The target is a PqqD family protein from Thioclava. Its binding site spans a set of beta strands, the neighbouring loops and one side of a helix.

Target sequence: MNAMSQYRVRSECVACPYGDGVAILDLNSNAYFSLDSIGAIVWNLLGDEKSVEEIIDTISGAYSVPRDTVAEDVSVLLTDLHENGLVEAS

The starting design, a 79-residue minibinder: NNNESNGKKKYRKFDIEKDAEELRRIFIAFAKAAKELSEELKEEADKIEEKLKEDIFVEELKELFEQLLEIHKRIKAAQ

Structure prediction before any mutation:
């Protein structure tokens, strides 16, 4: 069992509300992304410097979804955001 | 599992050639954000917002996107 990686949003990314989620501009690579409503919660909590564990707890509580299911989904999302250069390990 | 995935879409990466219309809407949102973030660049961002709301060709959209990205780079550098 590995300790959870921690992440922070990269400073070159700017975001604003878009639909039920967020849109993100990566000013370093000129790439453009959007996140759905759950992804926006993850993004915004990272921007508030919350830990991955806090993010998982918040989503699991708000949607009454088993913590292990949320943890898996959040982990996959964070890996994808990291591979796209939107977040960095902290 | 990998053979029955429902295609959970938590995020989407945009391609300007395929997604120009949706990117136009996104960039309108970022023009409004720039106006709130910078009094110096407010007039430039407003002109871009107005043009993005018009029925314009994709090549003009690309030029406006580049201008707005530069505005946001300048705002970020000033922080």
């Amino acid at each position: 069992m590995n300790a959870m990686s921690q992440y922070r949003v990269r400073s070159e990314c700017v975001a604003c509300p878009y639909g039920d989620g967020v849109a993100i501009l990566d000013l370093n690579s000129n790439a453009y992304f959007s996140l759905d409503s759950i992804g926006a919660i993850v993004w915004n909590l990272l921007g508030d410097e919350k830990s991955v564990e806090e993010i998982i707890d918040t989503i699991s509580g708000a949607y009454s979804v088993p913590r292990d299911t949320v943890a898996e989904d959040v982990s996959v999302l964070l890996t994808d955001l990291h591979e796209n250069g939107l977040v960095e390990a902290s | 599992n990998n053979n029955e995935s429902n295609g959970k879409k938590k995020y989407r990466k945009f391609d300007i050639e395929k997604d120009a219309e949706e990117l136009r809407r996104i960039f309108i949102a970022f023009a409004k954000a720039a106006k709130e973030l910078s009094e110096e660049l407010k007039e430039e961002a407003d002109k871009i917002e107005e043009k993005l709301k018009e029925d314009i060709f994709v090549e003009e959209l690309k030029e406006l996107f580049e201008q707005l990205l530069e505005i946001h780079k300048r705002i970020k550098a000033a922080q």

The binder pairs a short strand with the target's strand at Y32 to L35 and rests its first and third helices against the target's strands and loops. Structures and outcomes alike come from computation, not from an assay. Each design makes one substitution in the parent, the best design so far, and is compared with it.

What does F27->M, in the binder's first helix, do to affinity for the target?

Prediction: It raises it. Phenylalanine lies against target L25 and Y32, whereas methionine touches only Y32. However, binder I26, F30 and F65 now reach Y32 as well, so a slimmer, more flexible side chain may let its neighbours close around that tyrosine. This design becomes the parent.

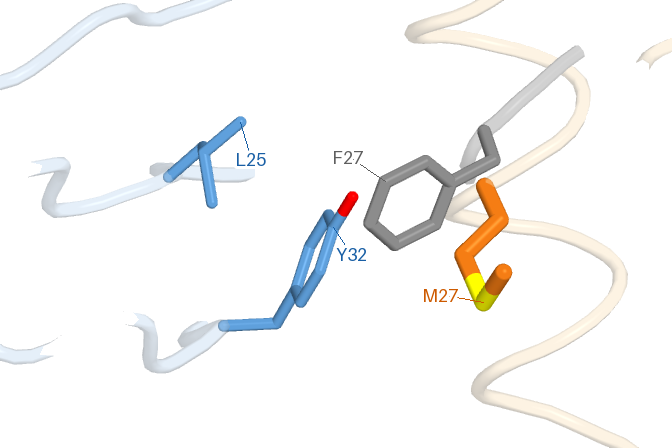
F27->M beside target L25 and Y32, with the old side chain in gray, the new one in orange and target residues in blue. Each close-up shows one of several predicted models, with close polar atoms joined by dashes; only those that persist from model to model count as bonds in the text.

Does the M27->Q variant bind more tightly or more loosely than the parent?

Prediction: Neither; it binds about as well. Glutamine stays against target Y32 and adds a hydrogen bond to it. Elsewhere, binder E22 settles against target Y18, while binder H72 leaves target L27. Position 27 seems to accept a flexible chain of this size, polar or not. The parent keeps methionine.

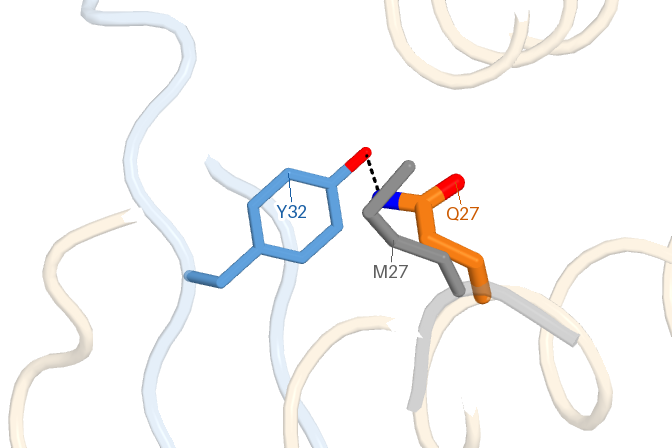
M27->Q beside target Y32.

If the parent acquires F14->A, in its strand, which way does binding move?

Prediction: Probably nowhere. Phenylalanine covers target Y32, F33 and S34, and its backbone hydrogen-bonds to that of Y32. Alanine makes no lasting contact, the binder shifts position, and the backbone bond between binder R12 and target S34 disappears. The contacts do not explain why these losses cost so little. F14 stays.

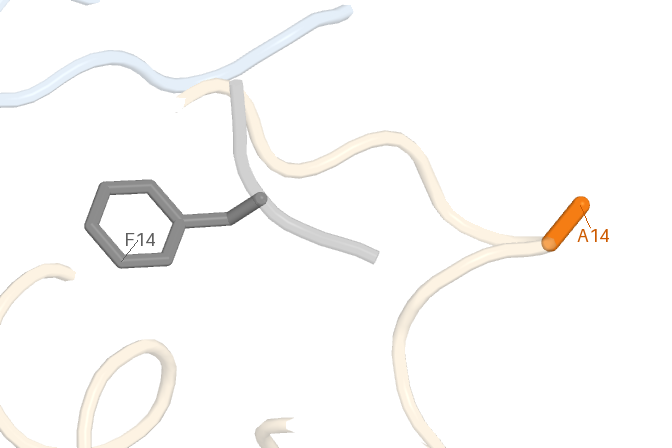
F14->A, with the old binder laid onto the new pose and no target residue close enough to be drawn.

With H72->F in its third helix, does the binder hold the target any differently?

Prediction: Not really. Histidine already contacts target L25 and L27; phenylalanine keeps both and extends to V14. A nonpolar ring suits this hydrophobic patch, but histidine apparently covers it well enough. The substitution is not carried forward.

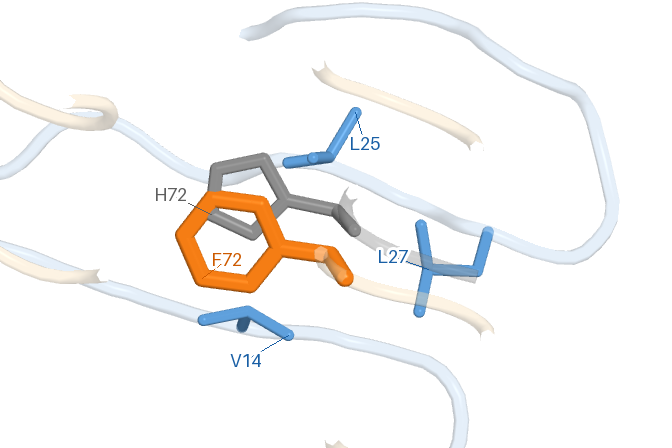
H72->F with target V14, L25 and L27.

What is the net effect on binding of L69->I, also in the third helix?

Prediction: No net effect. Leucine touches target L25 and N30, while isoleucine, which branches closer to the backbone, retains only N30. The L25 contact may be dispensable because binder F30 and H72 also cover that residue. The parent keeps leucine.

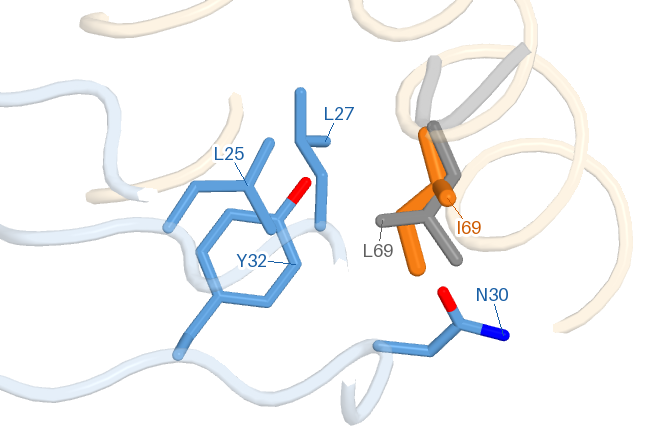
L69->I with target L25, L27, N30 and Y32.

Does F30->R, in the first helix, leave binding intact?

Prediction: No, it impairs binding severely. Phenylalanine occupies a broad, mostly hydrophobic patch formed by target V14, A15, C16, A23, I24, L25 and Y32. With arginine, the binder cannot be placed reliably on the target, so its new contacts are unknown. The likely cause is the cost of burying a charge against a nonpolar surface. F30 is retained.

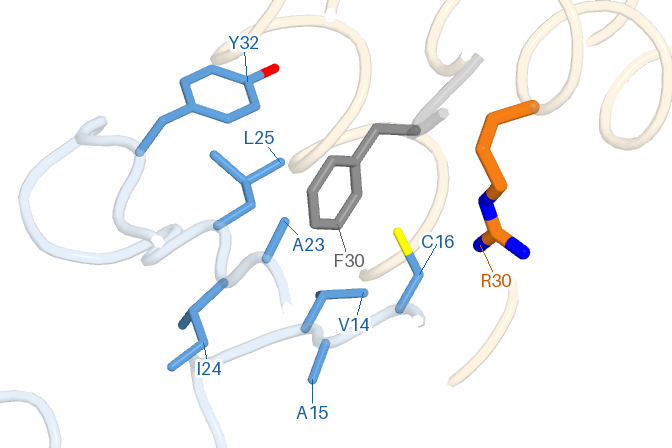
F30->R laid onto the parent's pose, with target V14, A15, C16, A23, I24, L25 and Y32.

What does K76->A, near the end of the third helix, do to affinity?

Prediction: It leaves it about the same. Lysine hydrogen-bonds to the backbone of target S11 and leans on L27; alanine loses the bond and only grazes L27. A lysine hydrogen bond may be worth little here because water can replace it. The parent is unchanged.

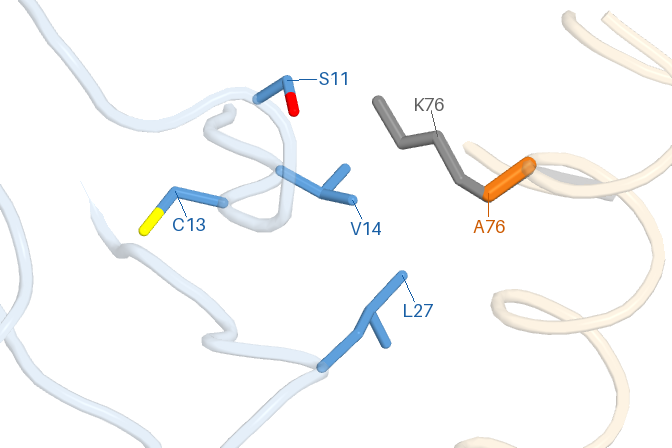
K76->A with target S11, C13, V14 and L27.

Is binding tighter or looser with I26->M, in the first helix?

Prediction: Neither. Methionine preserves isoleucine's contacts with target Y18, A23 and Y32 and adds F33, while binder E22 gains packing against target Y18. Either hydrophobic side chain seems to fill this space adequately, with no clear benefit from the longer reach. Isoleucine stays.

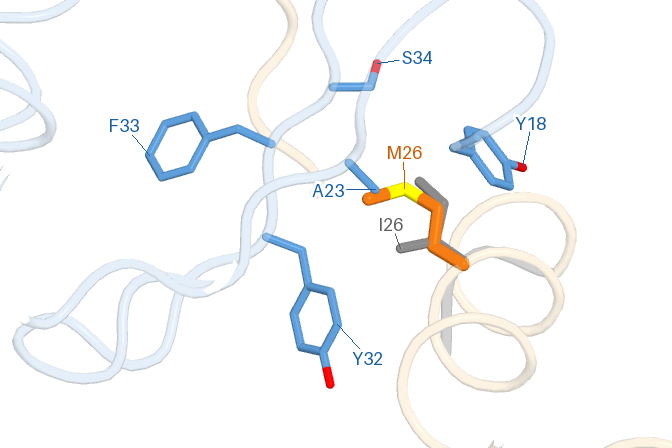
I26->M with target Y18, A23, Y32, F33 and S34.

Suppose the parent acquires F30->I: in which direction does binding go?

Prediction: Most likely it stays flat. Isoleucine holds target A23, L25 and Y32 but gives up V14, A15, C16 and I24. Meanwhile, binder A33, L68 and H72 gain contacts with target C16, Y32 and V14, respectively, which may compensate. Set beside arginine, this suggests that position 30 needs hydrophobic character more than an aromatic ring. The parent keeps phenylalanine.

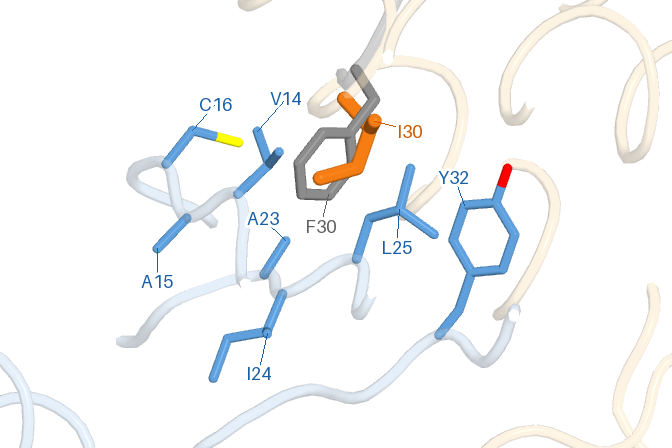
F30->I with target V14, A15, C16, A23, I24, L25 and Y32.

If Y11->F is swapped into the binder's strand, does its hold on the target change?

Prediction: Yes, it holds on better. Tyrosine contacts target L35 and D80 and hydrogen-bonds to N84. Phenylalanine gives up that bond but nestles among target F33, L35, L77, D80, L81, N84 and L86. Removing the hydroxyl probably lets the ring sit more snugly in this leucine-rich pocket between the target's strand and helix. This design, carrying M27 and F11, becomes the parent.

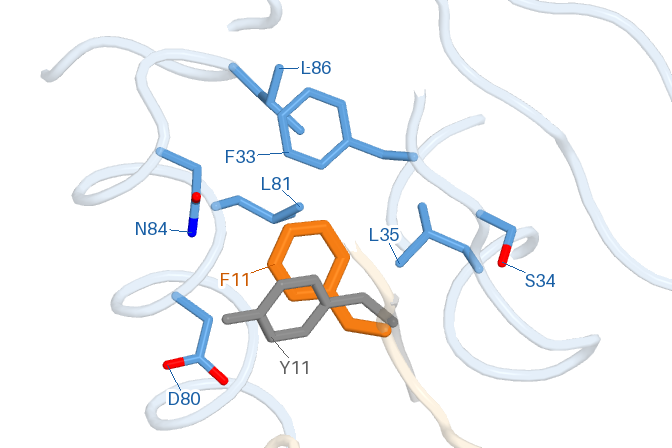
Y11->F with target F33, S34, L35, D80, L81, N84 and L86.

What is the net effect on binding of R12->E, at the next position along the strand?

Prediction: No appreciable gain or loss. Arginine and glutamate both meet the target through a backbone-to-backbone hydrogen bond with S34. That bond does not involve the side chain, which probably explains why reversing the charge matters so little. R12 stays.

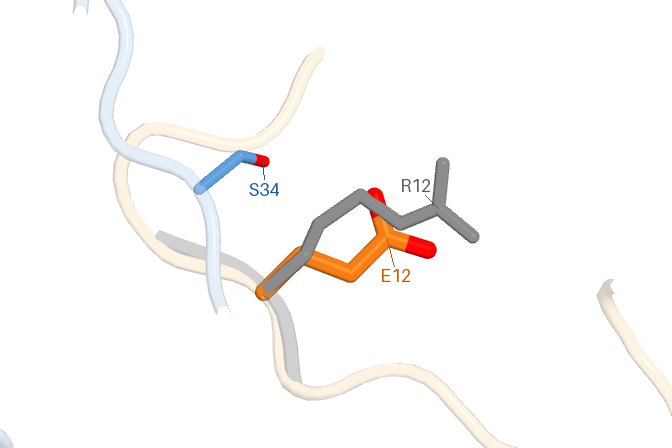
R12->E beside target S34.

Does R12->Q leave binding intact?

Prediction: Yes, essentially untouched. Neutral glutamine makes the same backbone bond to target S34 as arginine, supporting the view that this position contributes through strand pairing and needs no particular charge. The parent is unchanged.

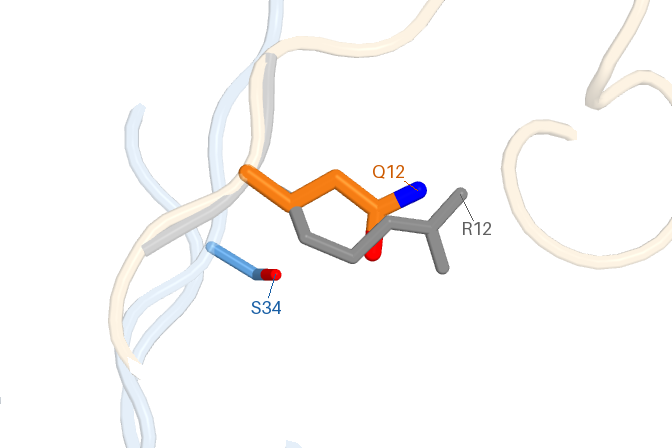
R12->Q beside target S34.

What does L68->R, in the third helix, do to affinity?

Prediction: It reduces it sharply. Leucine only brushes target Y32. Arginine forms a hydrogen bond to that tyrosine, while the parent's bond between binder K73 and target N30 is lost. These modest changes do not account for so large a drop. Possibly the charge sits badly among the nonpolar residues around target Y32, or disturbs packing between the binder's own helices. Leucine is retained.

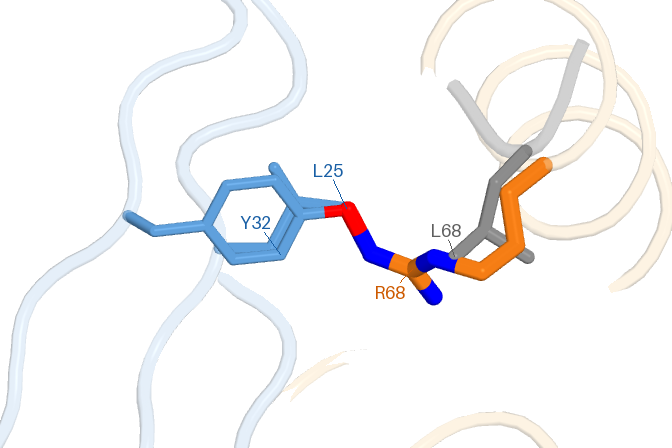
L68->R with target L25 and Y32.

Does the K76->W variant bind more tightly or more loosely than the parent?

Prediction: It binds about equally well. Tryptophan trades lysine's hydrogen bond to the target's S11 backbone for packing across S11, E12 and V14, and still touches L27. Elsewhere, binder I26 loses contact with target A23. Since alanine also makes little difference, this position appears indifferent to side-chain size. Lysine stays.

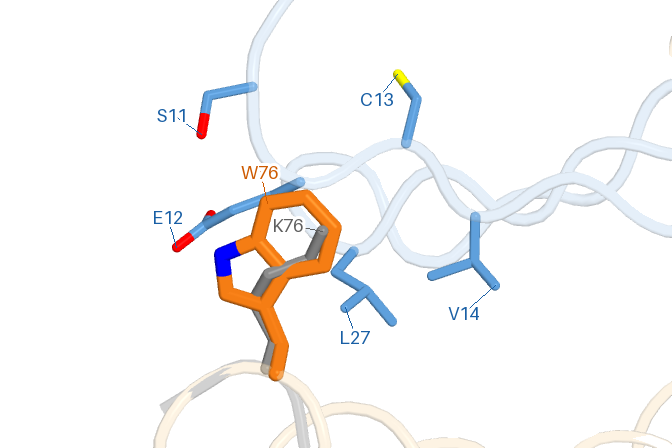
K76->W with target S11, E12, C13, V14 and L27.

If the parent takes on F14->H in its strand, which way does binding move?

Prediction: Probably neither up nor down. Histidine keeps phenylalanine's backbone bond to target Y32 and its contacts with Y32, F33 and S34, and adds a hydrogen bond to S34. With alanine also tolerated in the earlier parent, this side chain seems to have little influence on predicted affinity. F14 remains.

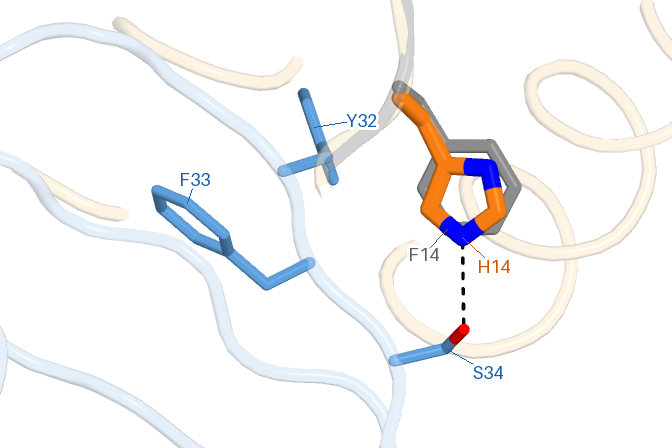
F14->H with target Y32, F33 and S34.

With R12->T swapped in, does the binder hold the target any differently?

Prediction: No, much as before. Threonine is generally comfortable in beta strands, but it simply preserves the backbone bond to target S34 that arginine already makes. The substitution is not adopted.

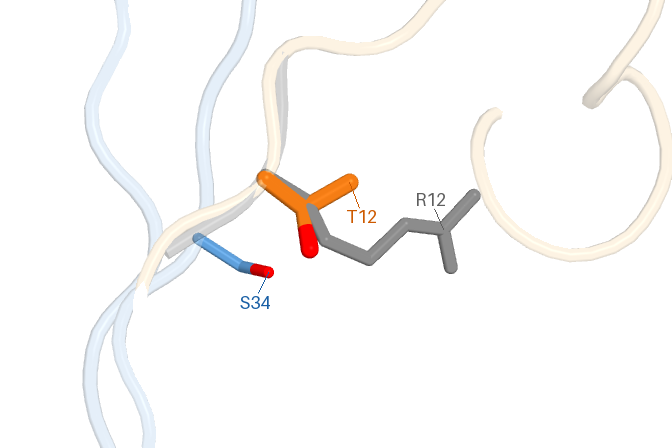
R12->T beside target S34.

What is the net effect on binding of K73->R, in the third helix?

Prediction: No net effect. Lysine rests against target L27 and hydrogen-bonds to N30. Arginine keeps the N30 bond and exchanges the packing for a hydrogen bond to the L27 backbone. The two long, positive side chains appear interchangeable here, and the parent keeps lysine.

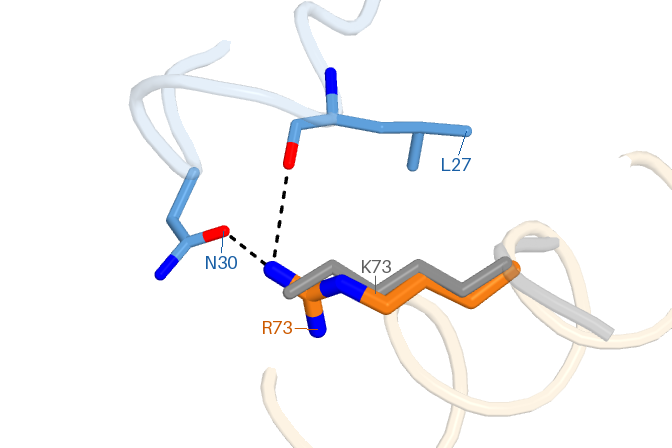
K73->R with target L27 and N30.

The best design overall carries F27->M and Y11->F. It is predicted to bind far better than the starting design, and its interface is modelled with confidence.

Final sequence: NNNESNGKKKFRKFDIEKDAEELRRIMIAFAKAAKELSEELKEEADKIEEKLKEDIFVEELKELFEQLLEIHKRIKAAQ

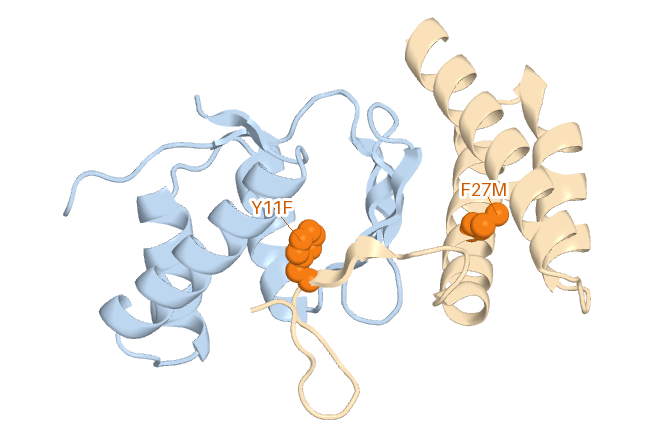
The final complex, with the target in pale blue, the binder in pale orange and the substituted side chains, F11 and M27, as orange spheres.

Against this target, the predictions favor well-fitted hydrophobic side chains supported by a paired strand. At binder position 11, they prefer phenylalanine to tyrosine in the pocket lined by target F33, L35, L77, L81 and L86. At position 30, they call for a nonpolar residue, phenylalanine or isoleucine, over target A23, L25 and Y32. At position 27, they favor flexible methionine over phenylalanine, with glutamine about as good as methionine, apparently leaving room for binder I26, F30 and F65 to gather around target Y32.

In the final model, the backbones of binder K10, R12 and F14 pair with target D36, S34 and Y32, respectively. Binder positions 12, 14 and 76 accept varied side chains, although alanine at 14 shifts the pose, and positions 26, 69, 72 and 73 tolerate the related residues tried. Extra contacts or hydrogen bonds at these positions bring no clear predicted gain. What the predictions most strongly disfavor is arginine in place of binder F30 or L68, even though L68 itself hardly meets the target.